Side-chain changes in a minibinder for a Breoghania DUF2478 protein

The starting design is a helical minibinder of 92 residues, modelled against a DUF2478 domain-containing protein from Breoghania sp.

Starting design: NPEDEEDLYIVKNLAQRVARLGRDLPSLRRKRKLYRKIIRLLKRVMRRRARRGIDPDDPAGELHAAMLAVFKNRLENVEARIAVLEAEEAAQ

Target: MTSHHRIASIDTDDRNKVEPLFDAVVAALKADGVTVGGFIERAGDDPSDDLKTIAQDIQTGKRYTLLRSSEAPERCCRIDPHALGEVNAQFAITSRALQIVNSSPDLILFHRFGGIEVKGEGLRIAFEKACASGVPILTAVAEQYQPDWAAYCEGKTTVLPADTQAVLDWCRNIATKNTGQ

Predicted structure:
Amino acid sequence: MTSHHRIASIDTDDRNKVEPLFDAVVAALKADGVTVGGFIERAGDDPSDDLKTIAQDIQTGKRYTLLRSSEAPERCCRIDPHALGEVNAQFAITSRALQIVNSSPDLILFHRFGGIEVKGEGLRIAFEKACASGVPILTAVAEQYQPDWAAYCEGKTTVLPADTQAVLDWCRNIATKNTGQ
Amino acid sequence: NPEDEEDLYIVKNLAQRVARLGRDLPSLRRKRKLYRKIIRLLKRVMRRRARRGIDPDDPAGELHAAMLAVFKNRLENVEARIAVLEAEEAAQ
């Protein structure tokens, strides 16, 4: 009954800060025997292509090449049914995210809550399902989306400093137990 | 299969139309209708492939299943939001 503050973000989505931080946190949690599901954002193979990003499944290692755009994929890919493979990847990763929520891991780490989620698309539906089910979530949120983040899940979200130990402390407290009697 | 390609083309066009709809009650009712149609078309494609003996776990089948799961969850969300808003109107 007291799991309402089980959803947290770090206050940046800068991949240079987020990727090593989340890698360190996941490694430490796995060493503790904590089950972690979700994705970590990775640099793409083409550093000059800042319109795309990669999300890598923490459990399976599968990589999804996605648009980094704030527009819903359905809106940006009009007419052509054979449009960007990134639209297909977005459906695949969203379906996988829903499976992860349903599996009730100790912690979910979704790589970003960004403009597409603000608009109700992308992984938004998986975030909503996790909120409803009480599965703890860690994510990354850029400054411009902080007001939307603060309002998400009935305002029961937390912002953590982008500091490995602070994030890990929160994760350990939430993932092992938080019955808050 | 040209029937499957046509149905998937319609699904894409309907999904694009849904993405442009707003959040007010009339828009949500229209989203509900469109999501229901998308789900019916996807199920039809999957049934035709099954009747032809096509492996449901090939890459296309996996994509169809992922799309179906996503659209079903979006429909549930829309139906829940409609129920809340209709209850609020009735309480005025």
């Amino acid at each position: 009954m007291t799991s309402h503050h089980r959803i947290a973000s770090i206050d940046t989505d800068d991949r240079n800060k987020v990727e090593p931080l989340f890698d360190a946190v996941v490694a430490a949690l796995k060493a503790d025997g904590v089950t972690v599901g979700g994705f970590i954002e990775r640099a793409g193979d083409d550093p000059s292509d800042d319109l795309k990003t990669i999300a890598q499944d923490i459990q399976t290692g599968k990589r999804y090449t996605l648009l980094r755009s704030s527009e819903a994929p359905e809106r940006c890919c009009r007419i052509d049914p054979h449009a960007l493979g990134e639209v297909n990847a977005q459906f695949a990763i969203t379906s996988r995210a829903l499976q992860i929520v349903n599996s009730s891991p100790d912690l979910i780490l979704f790589h970003r809550f960004g403009g597409i989620e603000v608009k109700g698309e992308g992984l938004r539906i998986a975030f909503e399902k996790a909120c409803a089910s009480g599965v703890p979530i860690l994510t990354a949120v850029a400054e411009q989306y902080q007001p939307d983040w603060a309002a998400y899940c009935e305002g029961k979200t937390t912002v953590l400093p982008a500091d490995t130990q602070a994030v890990l402390d929160w994760c350990r407290n939430i993932a092992t137990k938080n019955t808050g009697q | 299969n040209p029937e499957d390609e046509e149905d998937l083309y319609i699904v894409k066009n309907l999904a694009q139309r849904v993405a442009r709809l707003g959040r007010d009650l009339p828009s949500l009712r229209r989203k509900r209708k469109l999501y229901r149609k998308i789900i019916r078309l996807l199920k039809r494609v999957m049934r035709r492939r099954a009747r032809r003996g096509i492996d449901p776990d090939d890459p296309a089948g996996e994509l169809h299943a992922a799309m179906l799961a996503v659209f079903k969850n979006r429909l549930e969300n829309v139906e829940a939001r409609i129920a809340v808003l209709e209850a609020e109107e009735a309480a005025q």

The binder's third helix lies across a mostly helical face of the target. Binder Ala66, Met67, Val70 and Phe71 gather around target Phe91, while binder Leu63 rests on target Asn88. Further along, binder Asn73 and Asn77 meet target Ile125. Salt bridges join binder Arg74 to target Glu74 and Glu121, and binder Glu76 to target Lys129.

Every structure and effect described here is computed rather than measured. Each design applies its changes to the running best binder, initially the starting design.

Problem 1. What does Val70Ile, in the third helix, do? Solution. It is expected to reduce affinity greatly. Valine sits against target Phe91 and Thr94, and with isoleucine the binder can no longer be placed reliably. Both side chains are branched and hydrophobic, so the site may lack room for one more carbon.

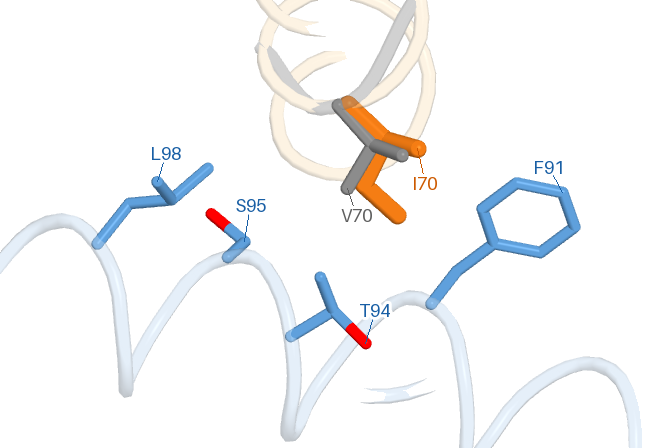
Val70Ile overlaid on the earlier pose, with the old side chain gray, the new one orange, and target Phe91, Thr94, Ser95 and Leu98 blue. The close-ups each come from a single predicted structure, whose polar contacts are dashed; the discussion ignores those that don't recur across predictions.

Problem 2. How does Val70Thr fare at the same position? Solution. This too is expected to reduce affinity sharply, and no dependable binding arrangement emerges. Threonine is about the size of valine but replaces a methyl with a hydroxyl, probably a poor neighbour for the ring of target Phe91. Both size and hydrophobicity seem to matter, and Val70 stays.

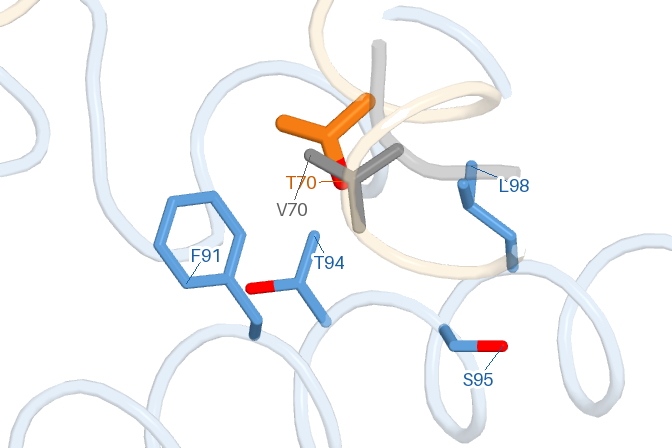
Val70Thr with target Phe91, Thr94, Ser95 and Leu98.

Problem 3. What follows from Gln16Arg + Ile38Gln, in the first and second helices? Solution. The pair is expected to enhance affinity greatly. Binder Gln16 only grazes target Cys77 and Arg78, whereas the longer arginine hydrogen-bonds to the backbone of target Arg75. Binder position 38 has no lasting target contact before or after. The new bond may help anchor the first helix, but neither change is tested alone. Both enter the running best.

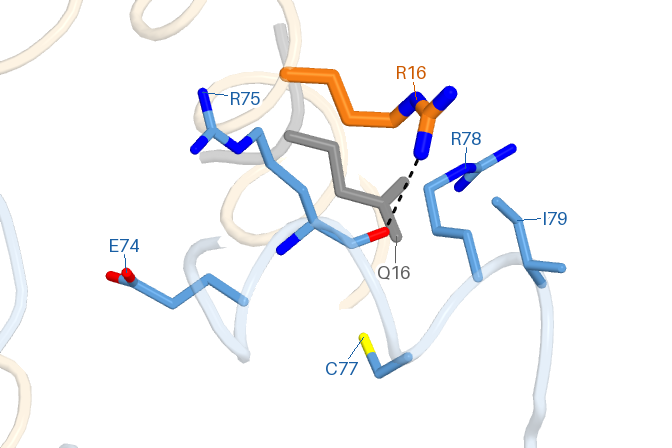
Gln16Arg with target Glu74, Arg75, Cys77, Arg78 and Ile79.

Problem 4. What is the effect of reversing a third-helix charge with Arg74Glu? Solution. The reversal is expected to reduce affinity severely. In the running best, binder Arg74 forms a salt bridge with target Glu74, and the new design has no trustworthy placement. Repulsion between two carboxylates plausibly replaces that attraction. Arg74 is retained.

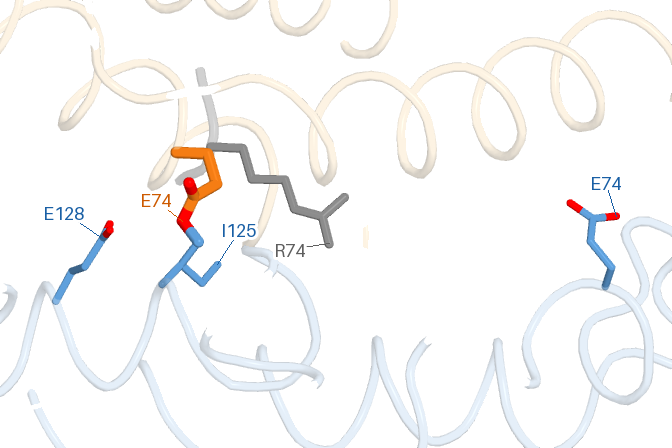
Binder Arg74Glu with target Glu74, Ile125 and Glu128.

Problem 5. How does the third helix respond to Ala66Glu? Solution. The change is expected to reduce affinity by a wide margin. Alanine now lightly brushes target Phe91, Ala92 and Ser95, and with glutamate the binding arrangement becomes uncertain. A longer, charged side chain may be hard to fit among neighbours that offer no opposite charge.

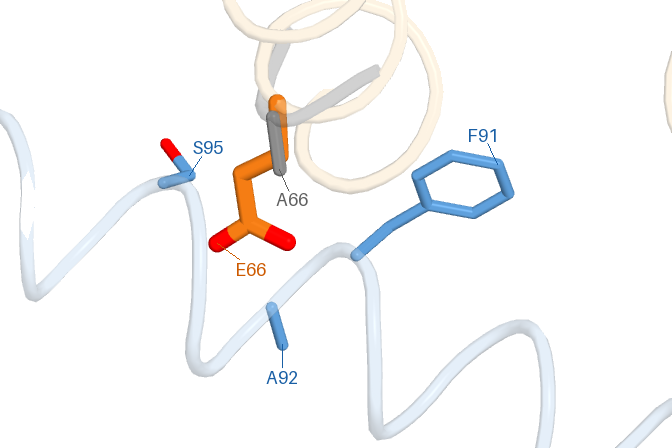
Ala66Glu with target Phe91, Ala92 and Ser95.

Problem 6. What about a hydrophobic replacement, Ala66Ile? Solution. It is expected to reduce affinity greatly. Isoleucine presses against target Ser95, and the binder shifts. Binder Leu63 moves from target Asn88 to Phe91, and binder Asn73 gains target Ile125. However, binder Ala19 loses target Arg75 and binder Val70 loses target Thr94. The added bulk seems to buy a local contact at the expense of the overall fit.

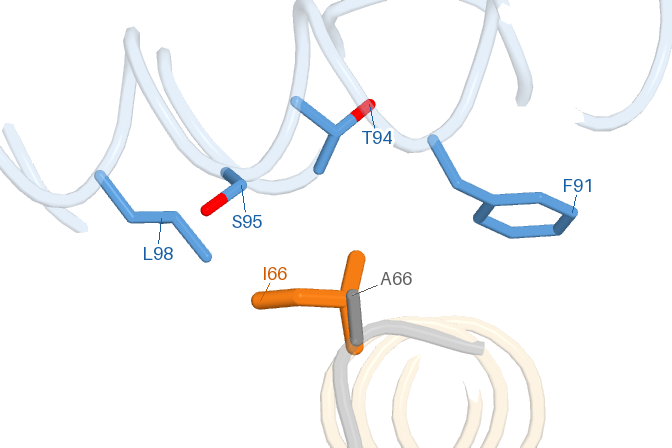
Ala66Ile, with the old binder overlaid on the new pose, beside target Phe91, Thr94, Ser95 and Leu98.

Problem 7. What happens with Lys12Ser + Glu76Gln, in the first and third helices? Solution. Together they are expected to reduce affinity steeply. Beforehand, binder Lys12 skims target Leu84 and Asn88, and binder Glu76 pairs with target Lys129. Afterwards the binder has no reliable position. Serine has less reach and neutral glutamine cannot form a salt bridge, so either or both could be responsible. Neither is kept.

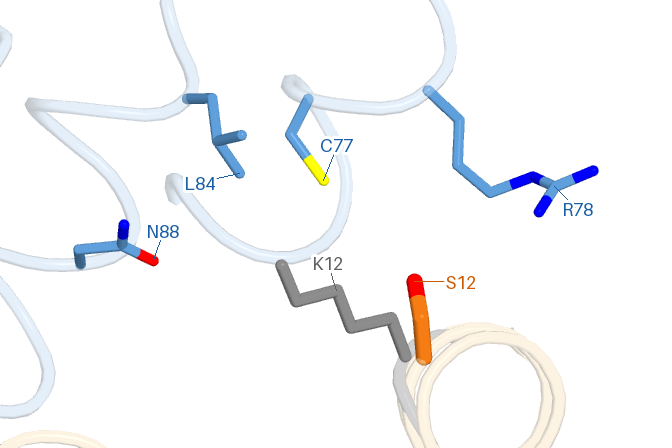
Lys12Ser overlaid on the earlier pose, with target Cys77, Arg78, Leu84 and Asn88.

Problem 8. How does an aromatic ring perform in Ala66Phe? Solution. It is expected to reduce affinity heavily. Alanine's light contacts with target Phe91, Ala92 and Ser95 give way to an uncertain complex. Aromatic rings can stack favorably, but there is probably too little space at this position.

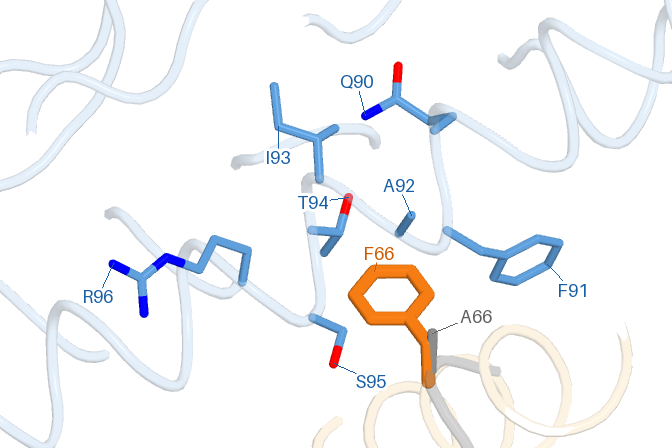
Ala66Phe overlaid on the earlier pose, with target Gln90 through Arg96.

Problem 9. What comes of the adjacent third-helix changes Lys72Glu + Asn73Arg? Solution. They are expected to reduce affinity greatly, leaving no convincing binding arrangement. Binder Lys72 has no persistent target partner, while binder Asn73 rests against target Leu98 and Lys129. Arginine could crowd that spot or repel the target lysine, though the charge reversal at position 72 may also contribute. The running best stands.

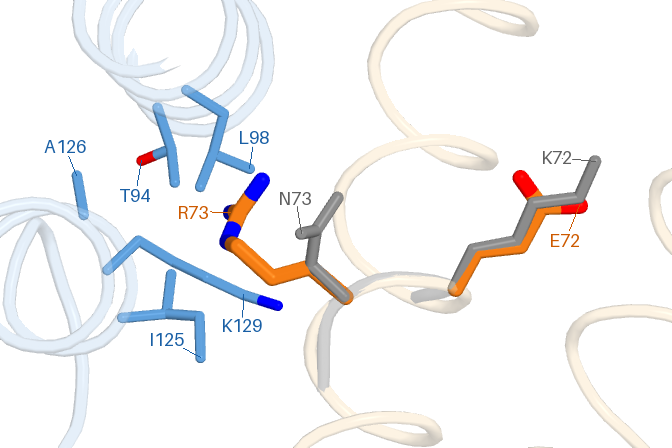
Lys72Glu + Asn73Arg overlaid on the earlier pose, with target Thr94, Leu98, Ile125, Ala126 and Lys129.

Problem 10. What does a flexible, positive side chain do in Ala66Lys? Solution. Lysine is expected to reduce affinity sharply. Alanine fits beside target Phe91, Ala92 and Ser95, but the lysine design cannot be positioned with confidence. Since acidic, basic, aliphatic and aromatic replacements all fare poorly, size is the likeliest common cause. Ala66 stays.

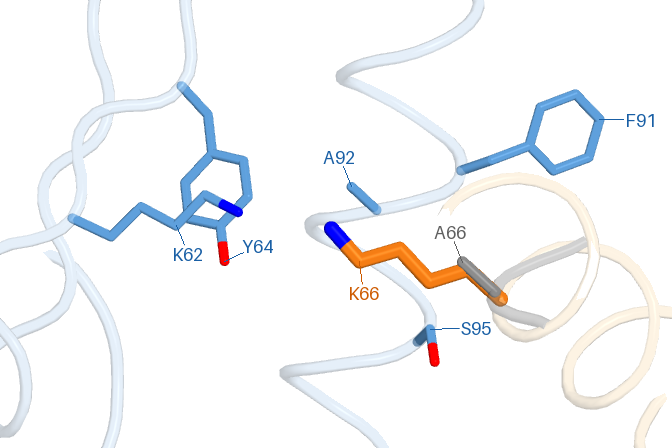
Ala66Lys overlaid on the earlier pose, with target Lys62, Tyr64, Phe91, Ala92 and Ser95.

Problem 11. How does Phe71Leu, in the third helix, turn out? Solution. It is expected to enhance affinity greatly. Leucine keeps the contact with target Phe91, and the binder shifts. Binder Lys12 now lies against target Leu84 and Val87 and hydrogen-bonds to target Asn88. In exchange, binder Ala19 leaves target Arg75, and binder Arg74 loses its salt bridge to target Glu74. The smaller hydrophobic side chain may let the helices settle more favorably. Leu71 joins Arg16 and Gln38 in the running best.

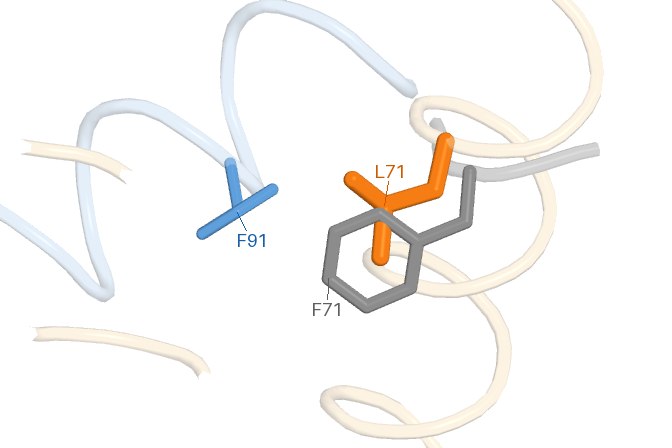
Phe71Leu with target Phe91.

Problem 12. What results from Leu63Tyr + Asn73Thr, both in the third helix? Solution. The combination is expected to reduce affinity severely. Tyrosine keeps leucine's contact with target Asn88 and adds hydrogen bonds to its side chain and backbone. Threonine retains target Ile125 but loses Leu98, and the salt bridge from binder Glu76 to target Lys129 disappears. The losses may outweigh the new bonds, although the two changes cannot be judged separately. Both are dropped.

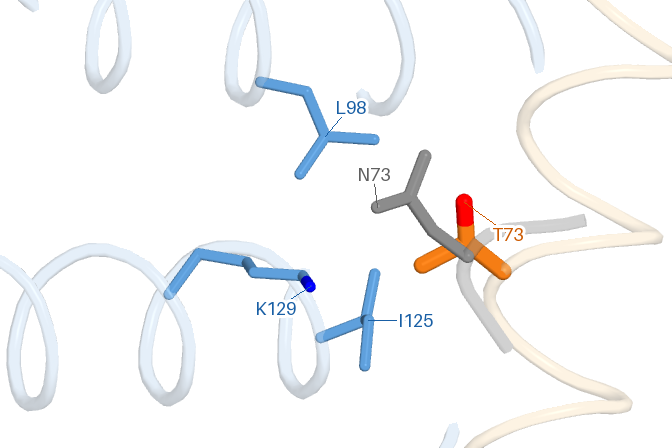
Asn73Thr with target Leu98, Ile125 and Lys129.

Problem 13. How does Arg23Leu + Ala66His, in a loop and the third helix, compare? Solution. This pair is expected to reduce affinity greatly, and the binder's placement becomes unreliable. Binder Arg23 leans on target Lys119 near the like-charged target Arg124, so leucine could ease repulsion while disturbing a contact. Histidine adds bulk where alanine just reaches target Ser95. Crowding there would fit the earlier designs, but neither change is isolated or kept.

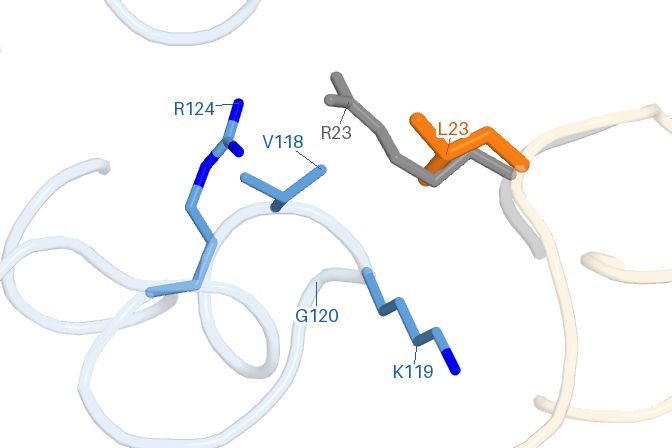
Arg23Leu overlaid on the earlier pose, with target Val118, Lys119, Gly120 and Arg124.

Problem 14. What does Ala66Lys do now that the running best carries Leu71? Solution. Again it is expected to reduce affinity sharply. Alanine makes only glancing contact with target Ser95, yet lysine leaves the binder without a dependable orientation. A sparsely contacted position does not necessarily have room to spare.

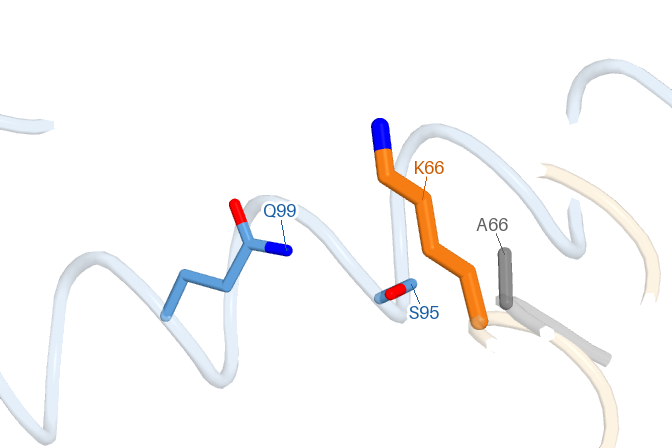
Ala66Lys overlaid on the earlier pose, with target Ser95 and Gln99.

Problem 15. What is the effect of Leu63Ala, in the third helix? Solution. It is expected to reduce affinity, clearly though less drastically than the other losses. Leucine rests on target Asn88, whereas alanine holds no stable target contact, presumably because it is too short. Leu63 is retained.

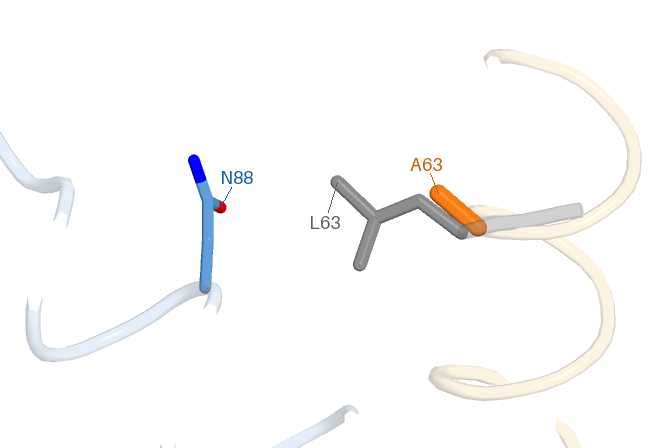
Leu63Ala with target Asn88.

The best design overall carries Gln16Arg + Ile38Gln + Phe71Leu, which together are expected to enhance affinity greatly over the start. Its interface is predicted with confidence.

Final design: NPEDEEDLYIVKNLARRVARLGRDLPSLRRKRKLYRKQIRLLKRVMRRRARRGIDPDDPAGELHAAMLAVLKNRLENVEARIAVLEAEEAAQ

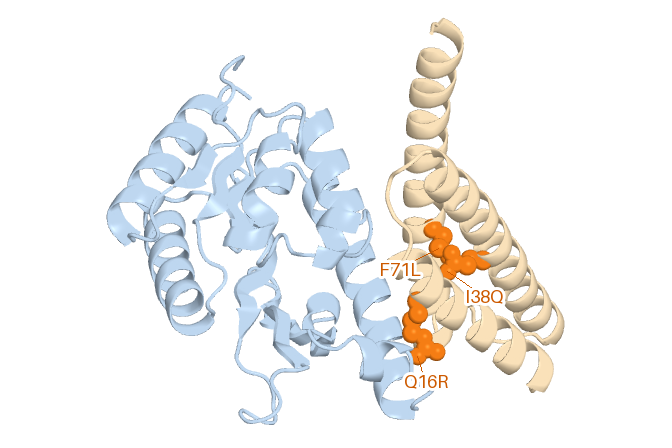
The whole final complex, with the target pale blue, the binder pale orange and the side chains changed from the start as orange spheres.

The predictions favor a closely fitted hydrophobic patch around target Phe91, formed by binder Ala15, Met67, Val70 and Leu71. Among the residues tried, they prefer valine at binder position 70, leucine at 71, small alanine at 66, and leucine at 63 to reach target Asn88.

Around this patch, the favored design uses polar and charged side chains. Binder Lys12 hydrogen-bonds to target Asn88, and binder Arg16, introduced together with Gln38, ends up against target Val87. Binder Asn73 lies on target Leu98 and Ile125. Target Glu121 receives salt bridges from binder Lys31 and Arg74 and a hydrogen bond from binder Tyr35, while binder Glu76 pairs with target Lys129. Most of these polar positions are not tested individually. On the binder, the predictions argue against enlarging position 66, adding bulk or polarity at 70, making 74 acidic, or trimming 63 to alanine.